Editing a nanobody against an archaeal zinc-ribbon protein

The starting design is a nanobody that lays its CDR3 loop along a DUF2116 family Zn-ribbon domain-containing protein from unclassified Candidatus Bathyarchaeota. Every structure and outcome here is computed, and nothing has been measured.

Target sequence, possibly one domain of the protein: MAEAAGRWVKLRGYVCIVCGKKMWATRKPEFCVKCKSNVIRKTKEYRLACDNRACKHNSEGRYCKLKEPRIEGGECLSFEPREKK

Starting nanobody: QVQLQESGGGLVQAGGSLRLSCAASGNIIRDSIVGWYRQAPGKERELVAGIDEGGDPVYADSVKGRFTISRDNAKNTVYLQMNSLKPEDTAVYYCAVIDLDYGSDDYAKQYWGQGTQVTVSS

Structure prediction before any mutation:
Amino acid sequence: MAEAAGRWVKLRGYVCIVCGKKMWATRKPEFCVKCKSNVIRKTKEYRLACDNRACKHNSEGRYCKLKEPRIEGGECLSFEPREKK
Amino acid sequence: QVQLQESGGGLVQAGGSLRLSCAASGNIIRDSIVGWYRQAPGKERELVAGIDEGGDPVYADSVKGRFTISRDNAKNTVYLQMNSLKPEDTAVYYCAVIDLDYGSDDYAKQYWGQGTQVTVSS
């Protein structure tokens, strides 16, 4: 698996029709991560892949929760640091 | 607030047909994924048919060729045409709307109807 540090990859939304679980991936998932159904449909939504866990908008090191983060010159202008405990 | 109401259920002999309707109180049908599900006594609820935002259907293997899902956006209604009914099709049938706009990042919002009984006698 190639490391994509600093690279911005667009993920397509997918939804399990059985349970409503959303998934974000470059390819259609084979099974729902929640209920294991294989009835998965592509949605119209996209998210930006992002591994920067320091950003408050980051979801588990996988993607940005903002629908349209601003990226210029390889830098995310929408970055906001998480508060430290 | 979205409310869904199923109708068209009833008692029918094997080999017969029924048409179920799912009407919504809002404009939720037009741009949503809609599914028909059924639950027989003692069994888990299962997807019967679904239709996505673009009108592409999916069917459970057990109903392919017999059931047809369709959407009428002007009437804000989704239909399930059920032909060649079998006793195994006996269940409570539910419609549900999967709304991507009101859910979270983890789950679409699902709105469920109260169900309509379909009974197929031999």

Numbering is sequential along each chain and follows no antibody scheme. Binder I33, L47, V58 and I98 cover a hydrophobic patch at target I17 and V39, and binder Y37 hydrogen-bonds to the backbone of that isoleucine. CDR3 makes backbone hydrogen bonds with target G20, K22 and W24, and salt bridges with target K21 and R47. Each step edits the incumbent, the best design so far, and is compared with it.

Step 1 changes D to W at position 106 and Y to R at position 107. Binder D106 forms a salt bridge with target K21 and pairs backbones with target K22, while binder Y107 rests against target G20 and K21. Computed binding goes down, so both edits are dropped. The model cannot place this variant reliably. Trading an acid for bulk and adding a positive charge beside lysines could each be responsible.

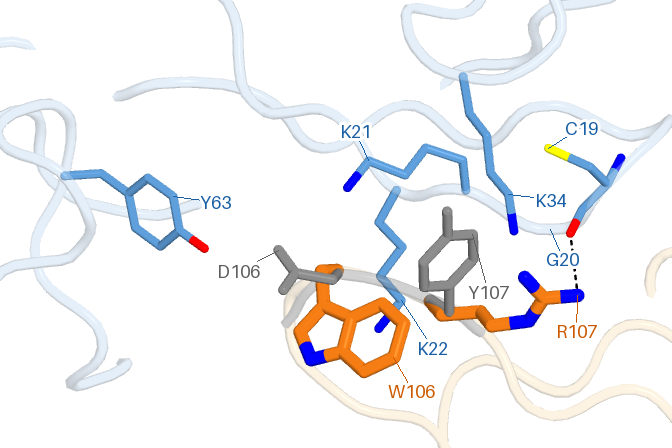
D to W at position 106 and Y to R at position 107 near target K21, K22 and K34, with old side chains gray, new ones orange and target residues blue. These views use one predicted model apiece and draw its polar contacts as dashes; the description keeps to bonds found in a majority of the models.

Step 2 changes Y to F at position 107, removing the hydroxyl from the ring that lies on target G20 and K21. The design ranks about the same, and the incumbent stays. F107 keeps those contacts and reaches target K34, while binder D105 meets target Y63. The hydroxyl appears dispensable.

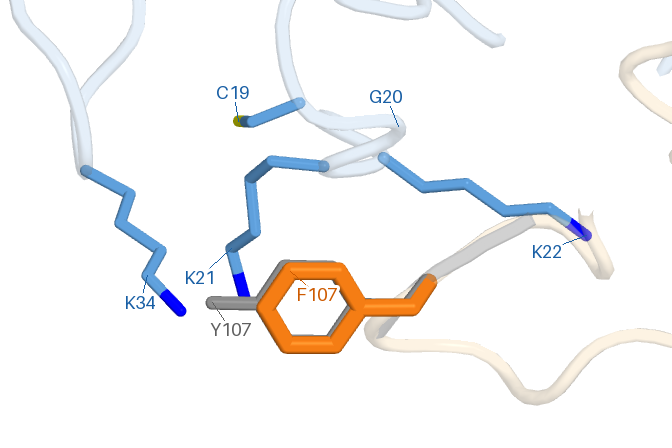
Y to F at position 107, near target G20, K21 and K34.

Step 3 changes Y to G at position 107, removing the whole side chain from target G20 and K21. The variant underperforms in silico and is discarded. No dependable pose emerges. Glycine may leave the loop too flexible beside its backbone hydrogen bonds.

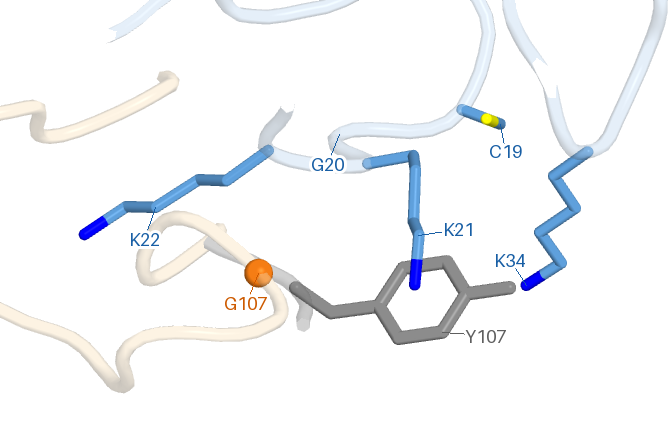
Y to G at position 107, near target G20, K21 and K22.

Step 4 changes D to E at position 106, lengthening the acid paired with target K21. Computed binding holds level, so the aspartate stays. E106 keeps both the salt bridge and the backbone bond to target K22, probably because a flexible lysine can accommodate either length.

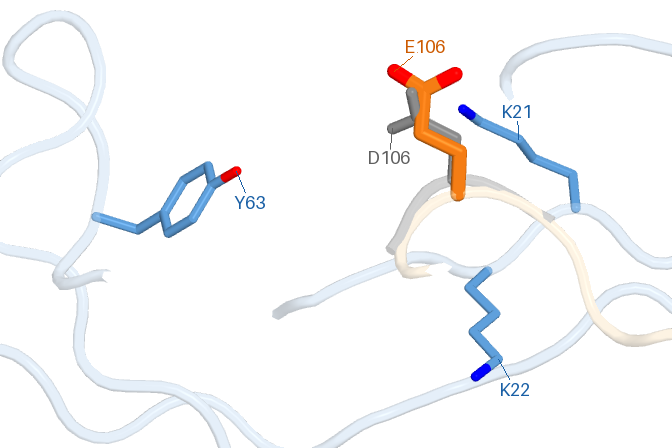
D to E at position 106, near target K21, K22 and Y63.

Step 5 changes I to Q at position 98, where the isoleucine presses against target I17. The modelled interaction is about as strong as before, and the edit is not kept. Q98 hydrogen-bonds to the backbone of target I17, and binder D52 and D105 gain contact with target R41 and Y63, respectively. These gains may simply offset the lost hydrophobic contact.

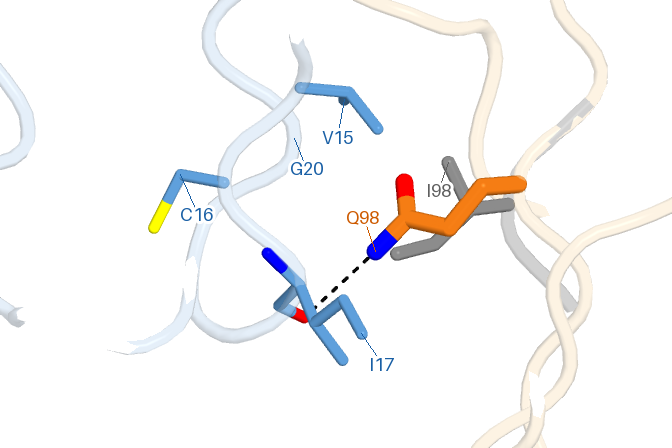
I to Q at position 98, near target V15, C16 and I17.

Step 6 changes D to T at position 106 and Y to F at position 107, the residues lying along target G20 to K22. The design ranks lower and is set aside. Its pose is uncertain. Since F107 alone is neutral, suspicion falls on the threonine or the combination.

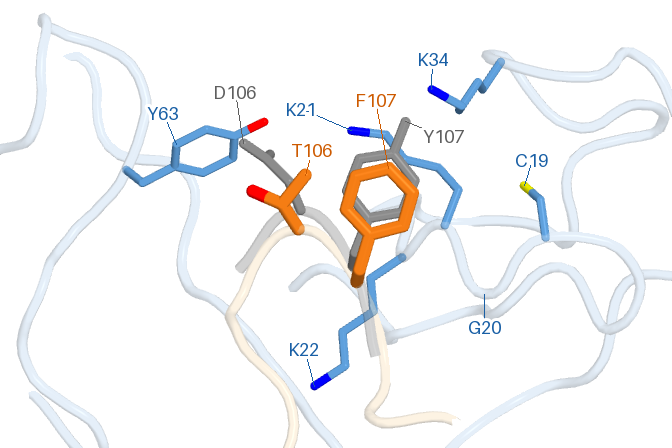
D to T at position 106 and Y to F at position 107, near target G20, K21 and K22.

Step 7 changes L to E at position 100 and D to L at position 106. Binder L100 touches target V15 and T43, binder D106 pairs with target K21, and both bond to target K22 through their backbones. The modelled interaction gets weaker, and neither edit survives. There is no trustworthy pose to inspect. An acid at position 100 might be repelled by target E45, but the edits cannot be judged separately.

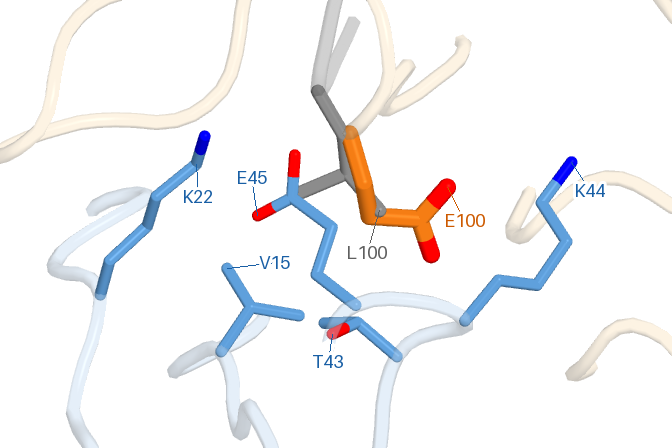
L to E at position 100, near target V15, T43 and E45.

Step 8 changes D to Y at position 105, which has a salt bridge to target R47 and a backbone bond to target W24. The ranking hardly moves, and the incumbent stands. Y105 keeps the backbone bond and lies against target W24, R47 and Y63. Contact with these broad side chains seems to substitute for the charge pair.

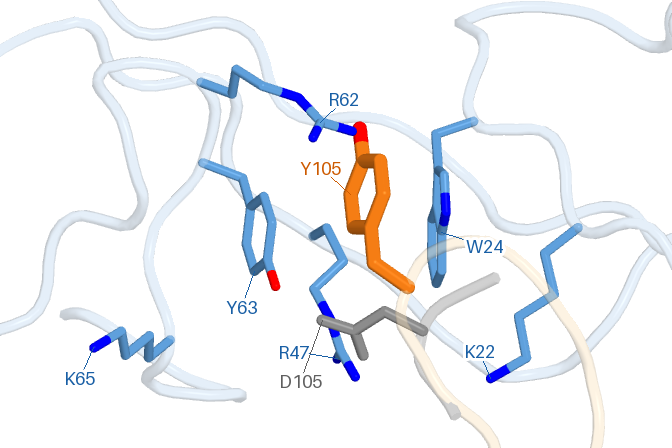
D to Y at position 105, near target W24, R47 and Y63.

Step 9 changes Y to D at position 107, replacing the ring on target G20 and K21 with a short acid. Computed binding is essentially unchanged, so the tyrosine stays. D107 only grazes the target, and binder D106 loses its salt bridge to target K21. Neither the ring nor that bridge looks essential, which supports the idea that glycine's problem is flexibility.

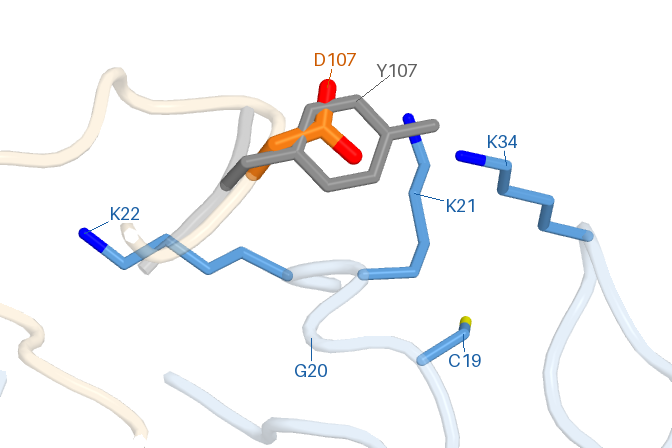
Y to D at position 107, near target G20, K21, K22 and K34.

Step 10 changes D to I at position 105 and Y to D at position 107, whose original side chains meet target R47 and target G20 and K21, respectively. The variant ties with the incumbent in silico and is not adopted. I105 keeps the backbone bond and touches target W24, R47 and Y63. D107 again makes little contact and the bridge to target K21 is lost, while binder A108 settles against target G20. This stretch seems to rely mainly on its backbone.

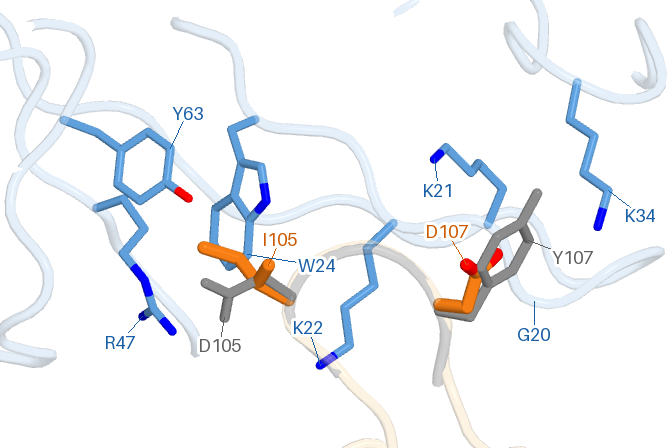
D to I at position 105 and Y to D at position 107, near target K21, W24, R47 and Y63.

Step 11 changes D to N at position 31 and E to D at position 53. Binder D31 has no lasting contact, and binder E53 leans on target K44. Computed binding goes up, and this design becomes the incumbent. D53 now forms a salt bridge with target K44, which N31 just brushes. The shorter acid may position its charge better, though neither edit is tested alone.

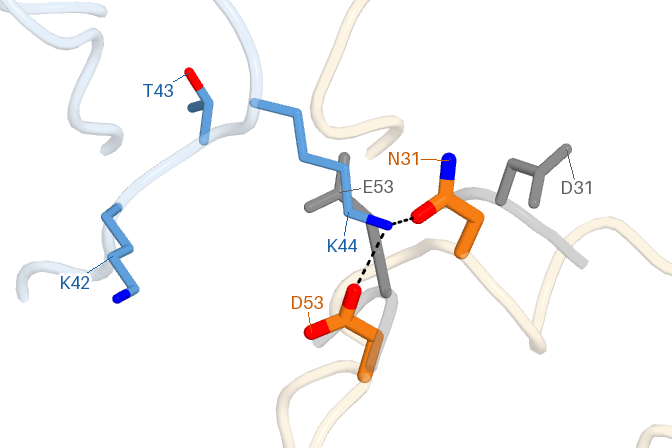
D to N at position 31 and E to D at position 53, near target K42, T43 and K44.

Step 12 changes S to G at position 104 and D to Y at position 106. Both bond to target K22 through the backbone, and binder D106 also bridges to target K21. The design ranks level with the incumbent, which remains. The backbone bonds persist, the salt bridge goes, and binder Y107 gains a hydrogen bond to target K34. Losing the acid at position 106 is therefore unlikely to be the whole explanation for steps 1, 6 and 7.

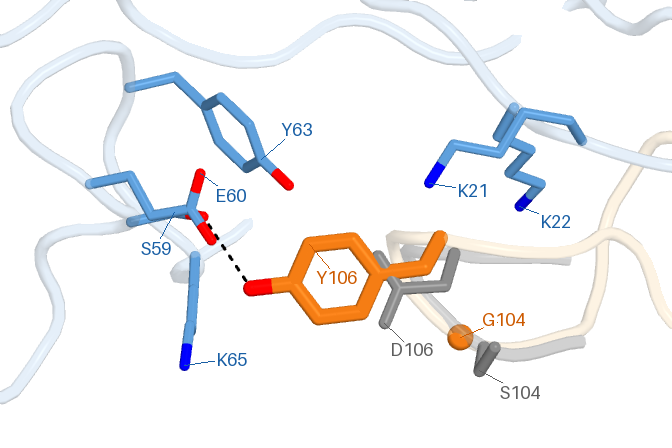
S to G at position 104 and D to Y at position 106, near target K21, K22 and Y63.

Step 13 changes I to L at position 98, reshaping the side chain against target I17. The variant outperforms the incumbent in silico and replaces it. L98 keeps that contact, binder L100 and D105 pick up target V15 and Y63, respectively, and binder Q110 hydrogen-bonds to the backbone of target C19. With glutamine neutral here, the gain probably reflects shape, as leucine's different branching may help the loop settle.

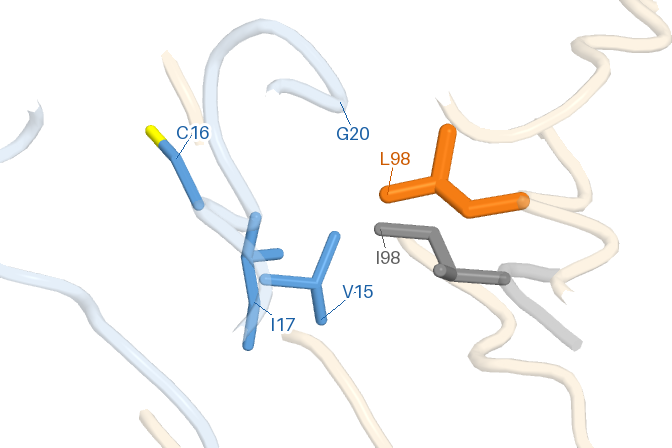
I to L at position 98, near target V15, C16 and I17.

Step 14 changes Y to D at position 102 and Q to M at position 110. Binder Y102 has no steady partner, while binder Q110 bonds to the backbone of target C19. The modelled interaction gets stronger, and both edits are carried forward. D102 also lacks a steady partner, M110 only skims target I17 to G20, and binder V58 gains contact with target R41. These contacts do not explain the gain, although extra negative charge may suit this basic target.

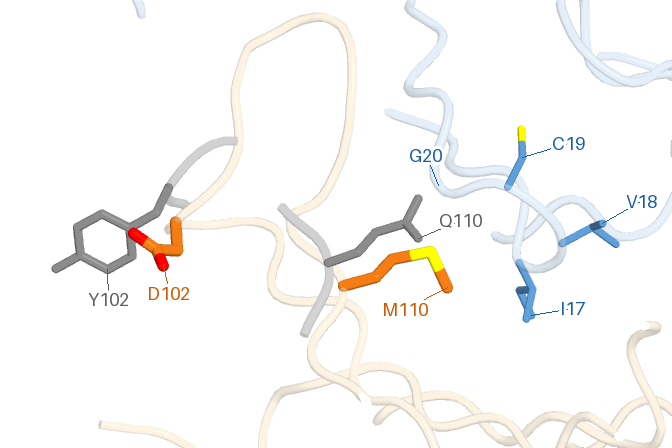
Y to D at position 102 and Q to M at position 110, with target I17, V18, C19 and G20.

Step 15 changes L to K at position 100, where the leucine touches target V15, K22 and T43. The design ranks higher and takes over as the incumbent. K100 keeps the backbone bond to target K22 and the contact with target T43, despite the like charge of nearby target K44. Binder L98 reaches target V15, and target R41 exchanges its contact with binder V58 for one with binder I33 and a salt bridge to binder D52. The benefit may come from this wider resettling, since the lysine forms no salt bridge to the target itself.

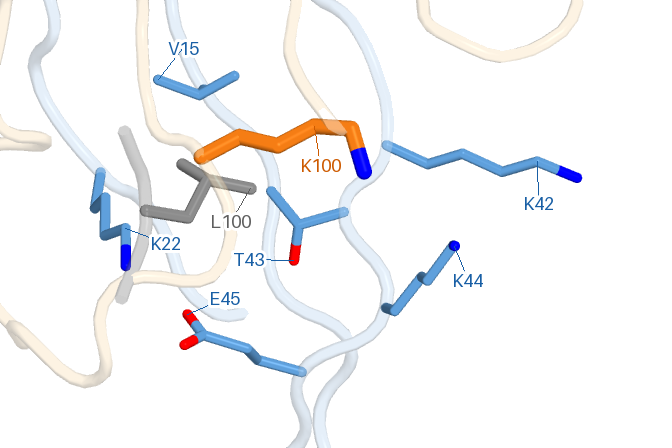
L to K at position 100, near target V15, K22, T43, K44 and E45.

Step 16 changes D to T at position 101. The aspartate now hydrogen-bonds to the backbone of target K44 and lies against that residue and the like-charged target E45. Computed binding goes down, so D101 is retained. T101 makes no steady contact, and binder L98 loses target V15. Binder D102 also loses the salt bridge to target K22 and the backbone bond to target E45 that it has by now acquired. D101 apparently anchors this turn, outweighing any repulsion.

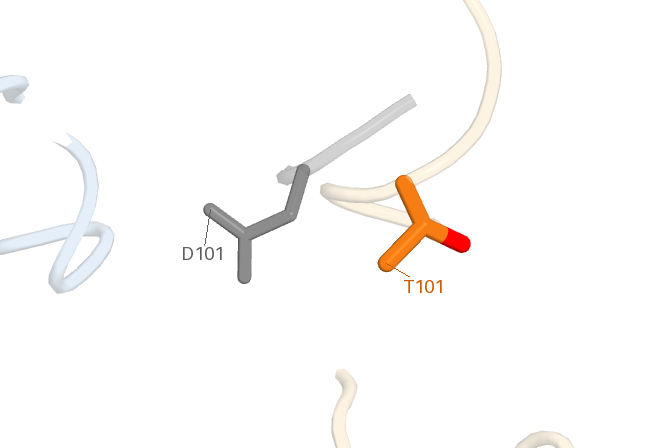
D to T at position 101, with the old binder laid onto the new pose and no target residue near enough to draw.

Step 17 changes R to S at position 30 and P to L at position 57. Binder R30 has no regular contact, and the backbone of binder P57 hydrogen-bonds to target R41. The modelled interaction stays much the same, and neither edit is kept. S30 finds no partner, L57 only brushes target R41, and binder D56 loses a salt bridge to that arginine. The contacts do not show why these losses cost so little.

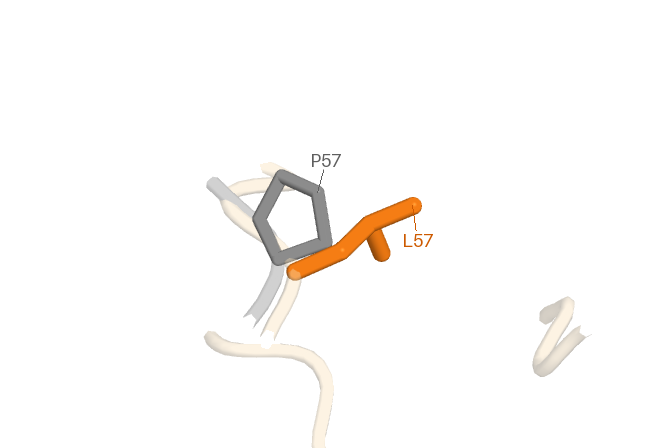
P to L at position 57, with no target residue near enough to draw.

Step 18 changes P to L at position 57 alone, again at the backbone bond to target R41. The design ranks about the same, leaving the incumbent in place. L57 makes only glancing contact with that arginine, suggesting that the bond contributes little and that S30 masks no large effect in step 17.

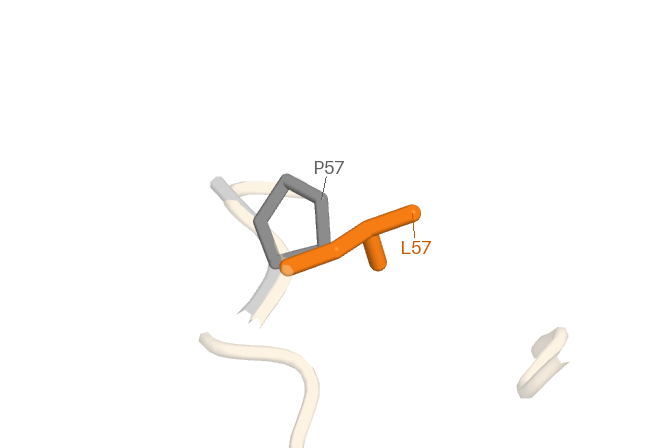
P to L at position 57 as a single edit, with no target residue close enough to show.

The best design is the one from step 15, carrying N31, D53, L98, K100, D102 and M110. It ranks far higher than the start in predicted binding, and its modelled interface is moderately confident.

Final nanobody: QVQLQESGGGLVQAGGSLRLSCAASGNIIRNSIVGWYRQAPGKERELVAGIDDGGDPVYADSVKGRFTISRDNAKNTVYLQMNSLKPEDTAVYYCAVLDKDDGSDDYAKMYWGQGTQVTVSS

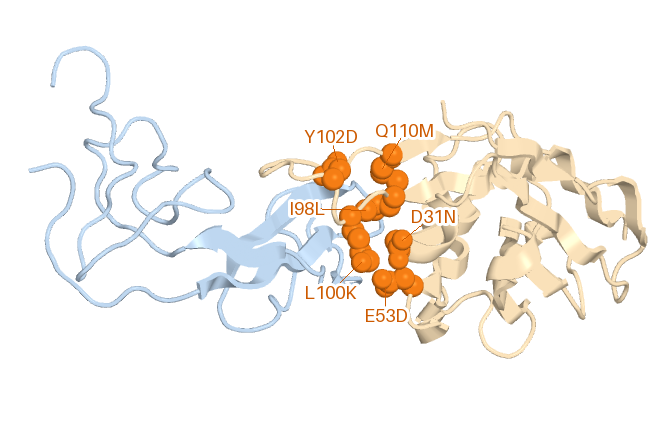
The whole final complex, with the target pale blue, the binder pale orange and side chains that differ from the start as orange spheres.

The predictions favor hydrophobic cover over target V15, I17, V18 and V39, supplied by binder I33, L47, V58 and L98, with leucine the best residue tried at position 98. Around that patch they favor acids facing the target's basic residues: binder D52 and D56 at target R41, binder D53 at target K44, and binder D102 at target K22. The evidence for D53 and D102 comes from paired edits, and the D56 bridge appears expendable. Lysine is preferred to leucine at binder position 100 and aspartate to threonine at 101, even though each sits near a like charge.

The predictions also favor a CDR3 whose backbone stays bonded to target G20, K22, W24, E45 and R47. Side chains at binder positions 104 to 107 have some freedom, and position 105 accepts acidic, aromatic or aliphatic residues. The changes to avoid are glycine at 107, threonine at 101, and the pairs W106 with R107, T106 with F107, and E100 with L106.